Scientist: The target is SsgA, a sporulation and cell division protein from Streptosporangiales.

Target sequence: MNSATVSAELGLRLVVPDRTTVPLLAGLSYTADDPYAIRMAFHVGNDEPVEWIFARELLTVGIVRRVGDGDVQVWPARADGERTLHISLTSPFGQALFEVPLAPLTEFLHRTYELVPAGRETDFMDLDAELSNMLWSS

Starting minibinder: NLIERLLRFLLRVLQRIFGIRVRGVSPEDVNSSSVKEAKKAIKRARKNASSSKDEPIKALERAVEILEELIEKQ

In silico complex, binder last:
Amino acid sequence: MNSATVSAELGLRLVVPDRTTVPLLAGLSYTADDPYAIRMAFHVGNDEPVEWIFARELLTVGIVRRVGDGDVQVWPARADGERTLHISLTSPFGQALFEVPLAPLTEFLHRTYELVPAGRETDFMDLDAELSNMLWSS
Amino acid sequence: NLIERLLRFLLRVLQRIFGIRVRGVSPEDVNSSSVKEAKKAIKRARKNASSSKDEPIKALERAVEILEELIEKQ
């Protein structure tokens, strides 16, 4: 039984409309039980973080080129001379742009690929079984 | 209900595996427009997917076929 997880906290910046940035902490988590997904919890000035779920591959490809579809766009960039991943999120309540330092993000992603290699996610998740169970439980 | 659960499955797989968030769709109010939007999202997922994601694509296609059939019978 593999219940292994990977967790990290990293500092990032939220870009606000008046051309300033606000430092934030984000919690990153990954579990082999949900091997395609990265959970990112943004601590944005209240006691409850705002959680977004990203496809792991989206973040990994976003390190080299712009990718995304609609509400989530990611691309490589620089902020203050440092390599970053820019993440743009759109919700009914507005848009947010985050500047994520590349080095700690890459280290986190590397740890997730040590746990579940790229292309081996189906060893840990059986979508056909999930769908079949749903049909029978109804 | 099963219709809501199927749409939630589609949305979860699209978001978590393919990074696609489907707009204008509510799992609480599923109709033919919801199916149309899901099918469009699956086409986008297939266009951008590596070969290692054939199984998730097949699961999405199976789920949307079942969902479409259930809605037509209501």
């Amino acid at each position: 039984m593999n219940s292994a997880t990977v967790s990290a906290e990293l500092g990032l910046r939220l870009v606000v409309p008046d051309r300033t940035t606000v430092p934030l902490l984000a919690g990153l988590s990954y579990t082999a039980d949900d091997p395609y997904a990265i959970r990112m919890a943004f601590h944005v000035g209240n006691d409850e973080p705002v959680e977004w779920i990203f496809a792991r591959e989206l973040l990994t490809v976003g390190i080299v080129r712009r990718v995304g579809d609609g509400d989530v766009q990611v691309w490589p960039a620089r902020a203050d001379g440092e390599r970053t991943l820019h993440i743009s999120l759109t919700s009914p309540f507005g848009q947010a742009l985050f500047e994520v330092p590349l080095a700690p993000l890459t280290e986190f992603l590397h740890r997730t690929y040590e746990l579940v290699p790229a292309g081996r996610e189906t060893d840990f998740m059986d979508l056909d079984a999930e769908l079949s169970n749903m049909l029978w439980s109804s | 209900n099963l219709i809501e659960r199927l749409l939630r499955f589609l949305l979860r797989v699209l978001q978590r595996i393919f990074g696609i968030r489907v707009r204008g769709v509510s799992p609480e109010d599923v109709n033919s427009s919801s199916v149309k939007e899901a099918k469009k999202a699956i086409k986008r997922a297939r266009k951008n997917a590596s070969s290692s994601k054939d199984e998730p694509i097949k699961a999405l296609e199976r789920a949307v076929e079942i969902l479409e059939e259930l809605i037509e019978k209501q």

Colleague: Nothing here is measured in an assay; the structures and all effects on binding are model predictions.

Scientist: What does L2Y do in the binder's first helix?

Colleague: It is computed to be unfavorable. Leucine lies against the target's M134, L135 and S138. Tyrosine keeps L135 and hydrogen-bonds to its backbone, but leaves the other two, and binder L6 also loses M134. The new bond apparently cannot repay the disturbed packing.

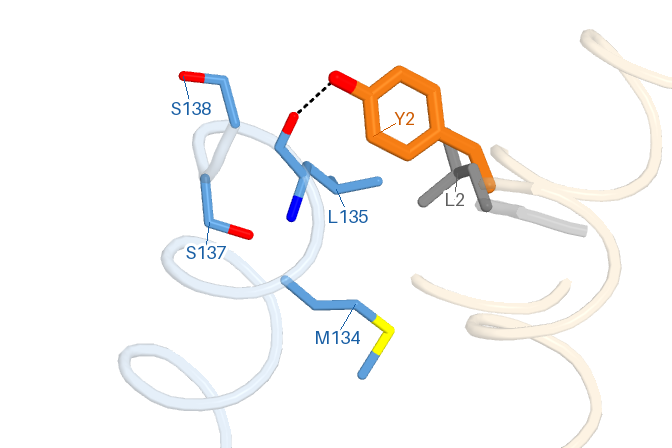
L2Y beside target M134, L135, S137 and S138, with the old side chain gray, the new one orange and target residues blue. Only one of the repeated predictions is pictured each time, with dashes for its possible hydrogen bonds; the text follows the consensus of the predictions, so the two can differ.

Scientist: And E55G/A59G/R62V/A63G, in the third helix?

Colleague: That variant is computed to be strongly unfavorable, with no reliable binding arrangement. The original residues meet the target's T122, L127, L131 and S132. Glycines remove packing surface and tend to loosen helices, though no single mutation can be blamed.

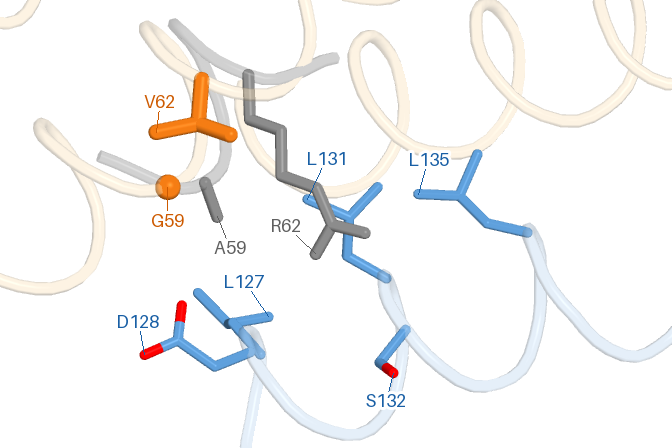
R62V and A59G near target L127, D128, L131 and S132.

Scientist: How about I17L/G19A/R23S/A59T?

Colleague: Again the computed effect is very unfavorable, and the binder's placement is uncertain. In the baseline, I17 rests on target Y36, A59 rests on target L127, and R23 forms a salt bridge with target D71. Serine cannot supply that charge, which may contribute.

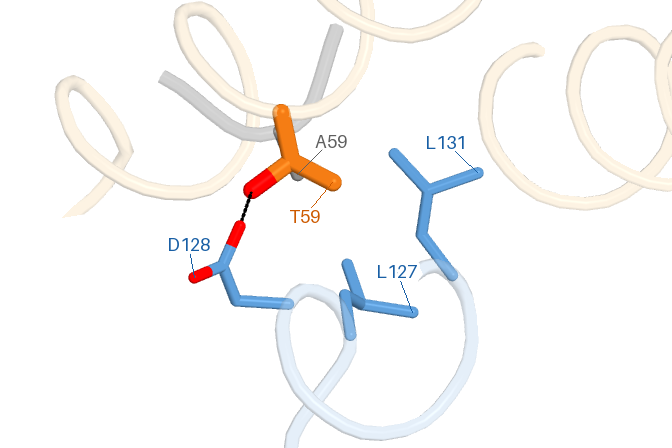
A59T near target L127, D128 and L131.

Scientist: What about A63M alone, in the third helix?

Colleague: The mutation is computed to be unfavorable. Methionine touches target L131 just as alanine does, and binder F9 gains that contact too, but binder R5 and Q15 lose their hydrogen bonds to the target. Perhaps the extra bulk shifts the first helix.

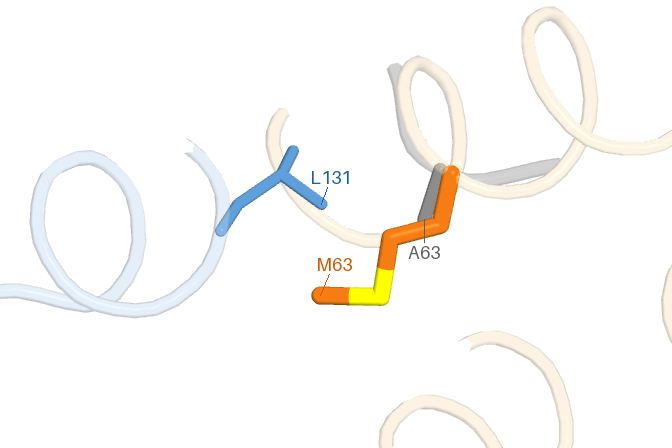
A63M beside target L131.

Scientist: Take L2F/R12E/R62N/I66L.

Colleague: Together they are computed to be highly unfavorable, leaving no dependable model of the complex. R12E turns a salt bridge with target E130 into a likely repulsion. The other mutations alter side chains that meet the target's L131, M134 and L135, so charge may be only part of it.

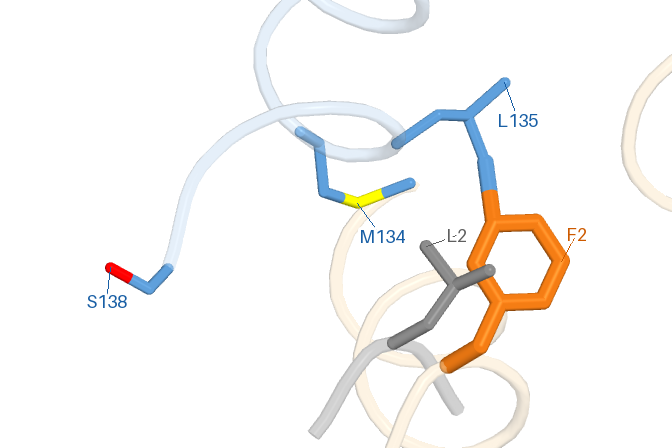
L2F near target M134, L135 and S138.

Scientist: What happens with I17V, toward the end of the first helix?

Colleague: This one is computed to be favorable and becomes the baseline. Valine, one carbon smaller, keeps isoleucine's contact with target Y36. Binder P56 now reaches that ring too, although binder R5 loses its hydrogen bond to target S138. The trimmed side chain may let the binder settle closer around Y36.

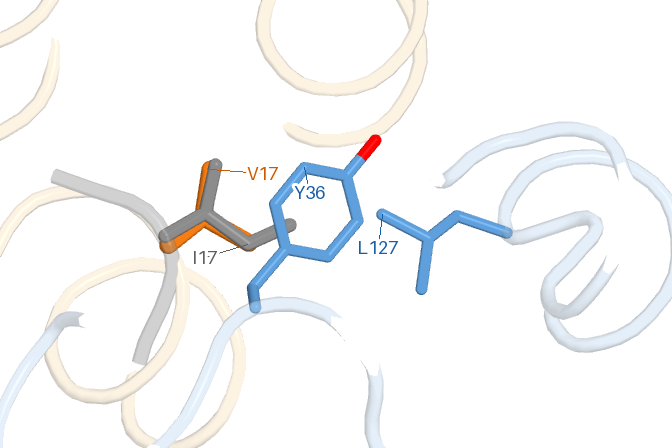
I17V with target Y36 and L127.

Scientist: On that baseline, R5S/F9I/F18N/R23K?

Colleague: The set is computed to be very unfavorable, and no convincing complex emerges. Binder F9 spans the target's L127, E130, L131 and M134, while R5 lies along M134 and hydrogen-bonds to S137. Smaller replacements probably cover that helix poorly, but their effects cannot be separated from the rest.

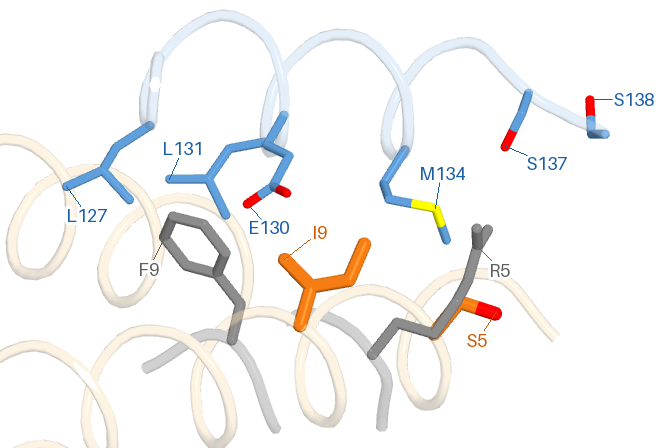
F9I and R5S near target L127, E130, L131, M134 and S137.

Scientist: And F18L/R21K/S50N/R62P?

Colleague: They are computed to be sharply unfavorable, with the binding position unresolved. Binder F18 and S50 only graze the target, and R21 leans on its W52. R62 engages the target's D128, L131 and S132, making proline a plausible culprit: it lacks the charge and disrupts helices.

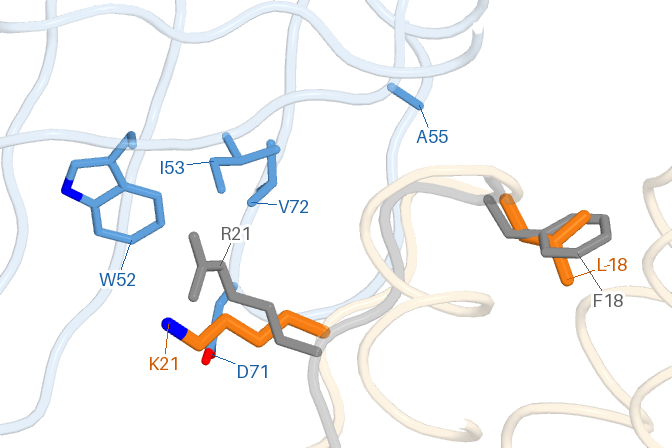
R21K and F18L near target W52, I53, A55 and D71.

Scientist: How does L2I/R21Q/A63G/I66V fare?

Colleague: It is computed to be roughly neutral, so the baseline stays. On the target's helix, I2 retains only M134, G63 hardly reaches L131, and V66 keeps L135. In the binder's loop, Q21 trades target W52 for packing and a backbone hydrogen bond at D71. Gains and losses may cancel.

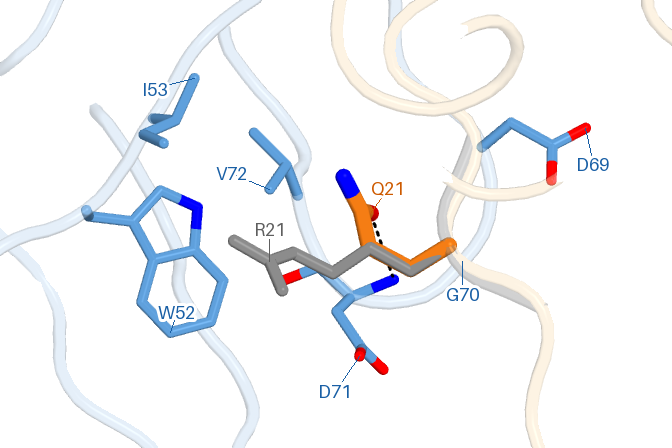
R21Q near target W52, I53, D71 and V72.

Scientist: What about L6F, in the first helix?

Colleague: On its own, it is computed to be unfavorable. Phenylalanine extends leucine's contact with target M134 to L131 and L135. However, binder L2 loses M134 and L135, and binder R44 stops packing against target D69. The ring seems to gain ground at its neighbor's expense.

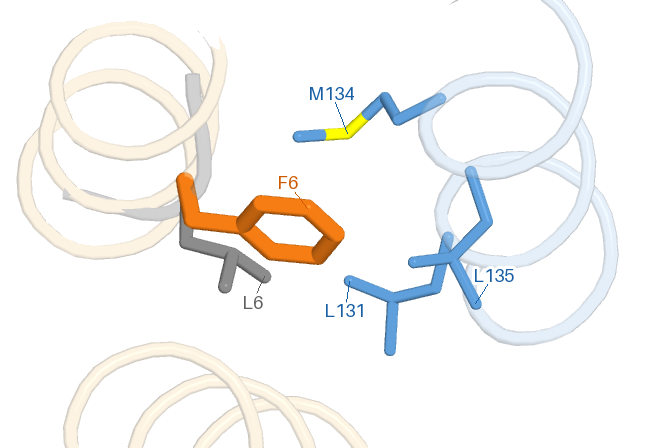
L6F among target L131, M134 and L135.

Scientist: Suppose it comes within L2Y/L6F/I20L/I66Y.

Colleague: That combination is computed to be strongly unfavorable. Y2 hydrogen-bonds to the target backbone at L135 and S137, L20 keeps target D69, and F6 and Y66 both spread onto target L131. All three rings meet L135, so crowding is a reasonable guess despite the added contacts.

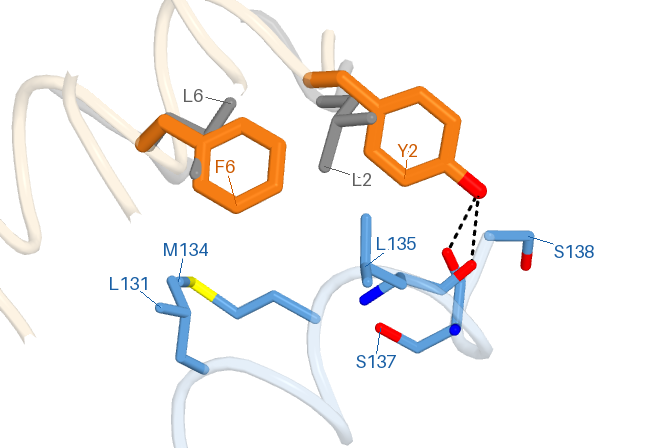
L2Y and L6F near target L131, M134, L135 and S137.

Scientist: Next, R16G/V17I/A59V/A63I?

Colleague: The computed result is very unfavorable. Glycine gives up R16's salt bridge with target D34 and its packing against A37 and I53. The larger residues at 17, 59 and 63 keep their partners, but binder K53 and P56 lose target Y36. Both lost anchoring and added bulk could matter.

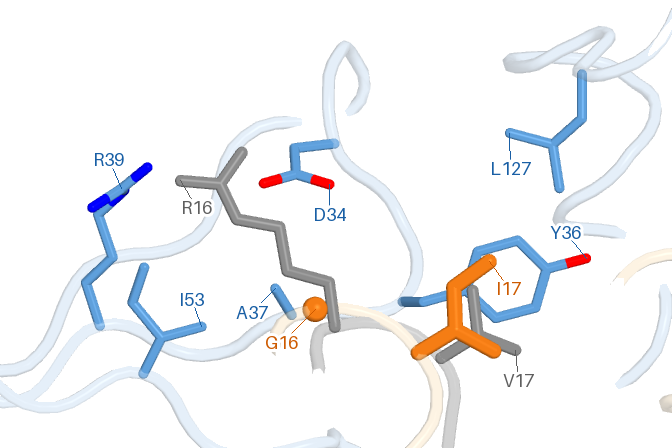
R16G and V17I near target D34, Y36, A37 and I53.

Scientist: What of R21Y/D29N/A38V/A59T?

Colleague: This variant is computed to be favorable, and all four mutations enter the baseline. Where arginine leaned on target W52, Y21 packs against V72 and hydrogen-bonds to the I53 backbone, suiting a ring with a polar tip. T59 adds target L131 to alanine's contact with L127. Binder N29 and V38 make no lasting target contact, while E55 and P56 lose target T122 and Y36, respectively. Credit cannot be assigned, but A59T, also in an earlier unfavorable set, evidently depends on its company.

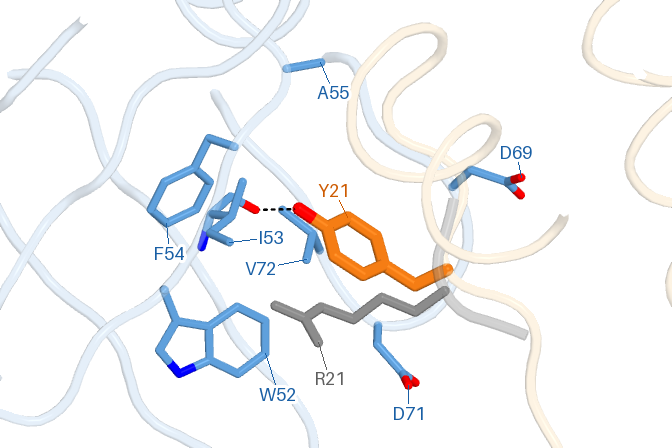
R21Y near target W52, I53, D71 and V72.

Scientist: What does R16L do in the first helix?

Colleague: It is computed to be unfavorable. Leucine preserves the packing against target A37 and I53 and removes a positive charge near target R39, but forfeits the salt bridge with D34. That pairing appears to be worth more than relief from the repulsion.

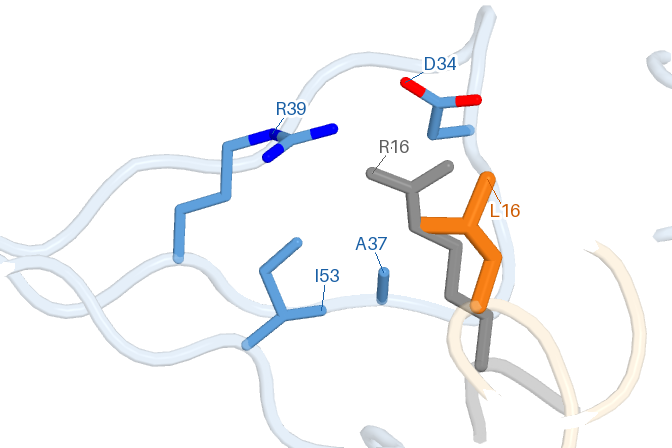
R16L near target D34, A37, R39 and I53.

Scientist: And L2M/Y21I/R23K/A63E?

Colleague: These are computed to be highly unfavorable. M2 moves from target M134 and L135 to W136, and I21 loses tyrosine's contacts, though K23 keeps the salt bridge with target D71. E63 puts a charge against the target's nonpolar L131, which binder T59 and R62 no longer touch, a likely additional cost.

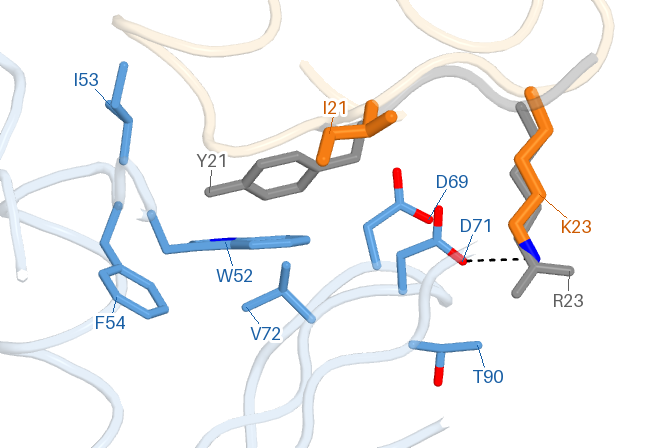
Y21I and R23K near target W52, I53, D71 and V72.

Scientist: How about F9N/F18V/I20R/K53R?

Colleague: The variant is computed to be severely unfavorable, and its docking cannot be trusted. Binder I20 normally rests on target D69, and K53 pairs with target E57. F9 covers the target's L127, L131 and M134, a greasy patch ill suited to small, polar asparagine, though that mutation is not isolated.

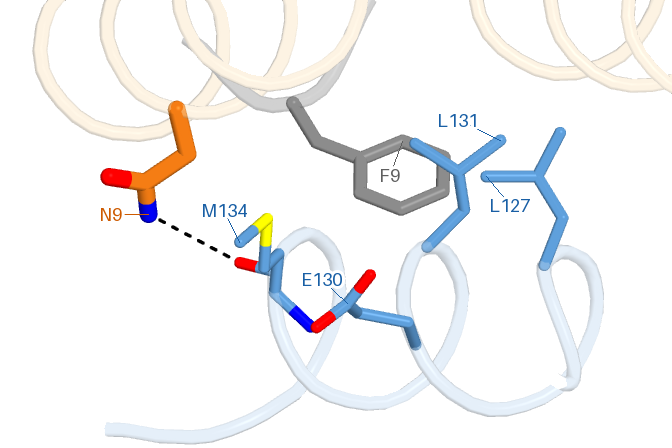
F9N near target L127, E130, L131 and M134.

Scientist: What about R62I by itself, in the third helix?

Colleague: Even alone, it is computed to be strongly unfavorable. Arginine forms a salt bridge with target D128, hydrogen-bonds to S132 and lays its long stem on L131. Isoleucine merely brushes L131. Reach and charge both seem important, consistent with the unfavorable sets carrying valine, asparagine or proline here.

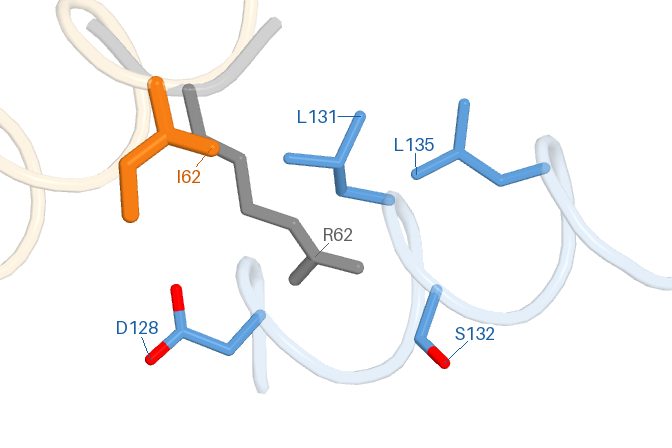
R62I near target D128, L131, S132 and L135.

Scientist: And Q15R, in the first helix?

Colleague: Its computed effect is about neutral, and the baseline is unchanged. Glutamine hydrogen-bonds to the backbone of target I53, whereas arginine only skims I53 and A55. That bond looks dispensable in this baseline, perhaps because binder Y21 also engages the I53 backbone.

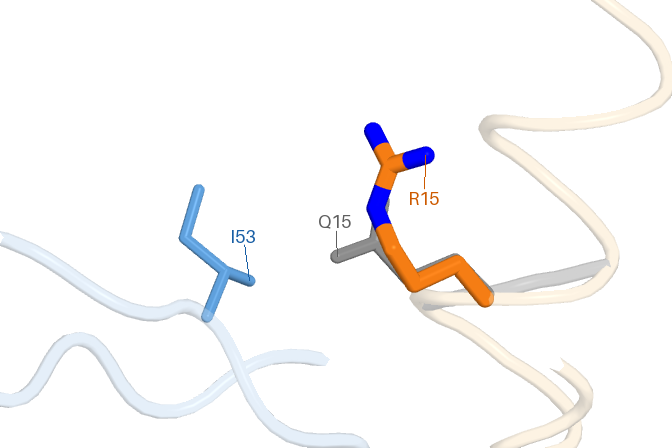
Q15R beside target I53.

Scientist: Which design is best overall?

Colleague: The one carrying I17V/R21Y/D29N/A38V/A59T. It is computed to be far more favorable than the start, with a confidently predicted interface.

Its sequence: NLIERLLRFLLRVLQRVFGIYVRGVSPENVNSSSVKEVKKAIKRARKNASSSKDEPIKTLERAVEILEELIEKQ

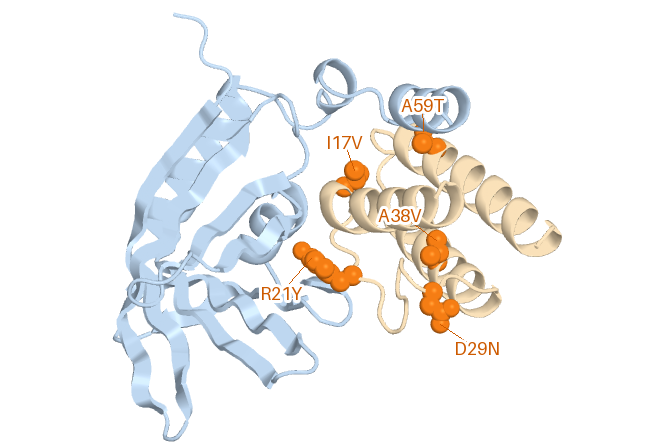
The final complex, with the target pale blue, the binder pale orange and side chains that differ from the start as orange spheres.

Scientist: So what does this target want from a binder?

Colleague: The predictions favor close-fitting, largely nonpolar cover for the target's L127, L131, M134 and L135, supplied by binder L2, L6, F9, V13, P56, T59, A63 and I66. They prefer valine to isoleucine at binder position 17, against target Y36. Tyrosine at binder position 21 suits the target's I53 backbone and V72, although its support comes only from combined mutations.

Around that core, they favor positive binder residues facing the target's acidic groups. The clearest cases are R62 with D128 and R16 with D34; R12 with E130, R23 with D71, R44 with D69 and K53 with E57 follow the pattern but are not tested alone. The predictions argue against nonpolar replacements at binder positions 16 and 62, aromatic rings at 2 and 6, and bulk at 63, where a larger side chain appears to disturb contacts elsewhere.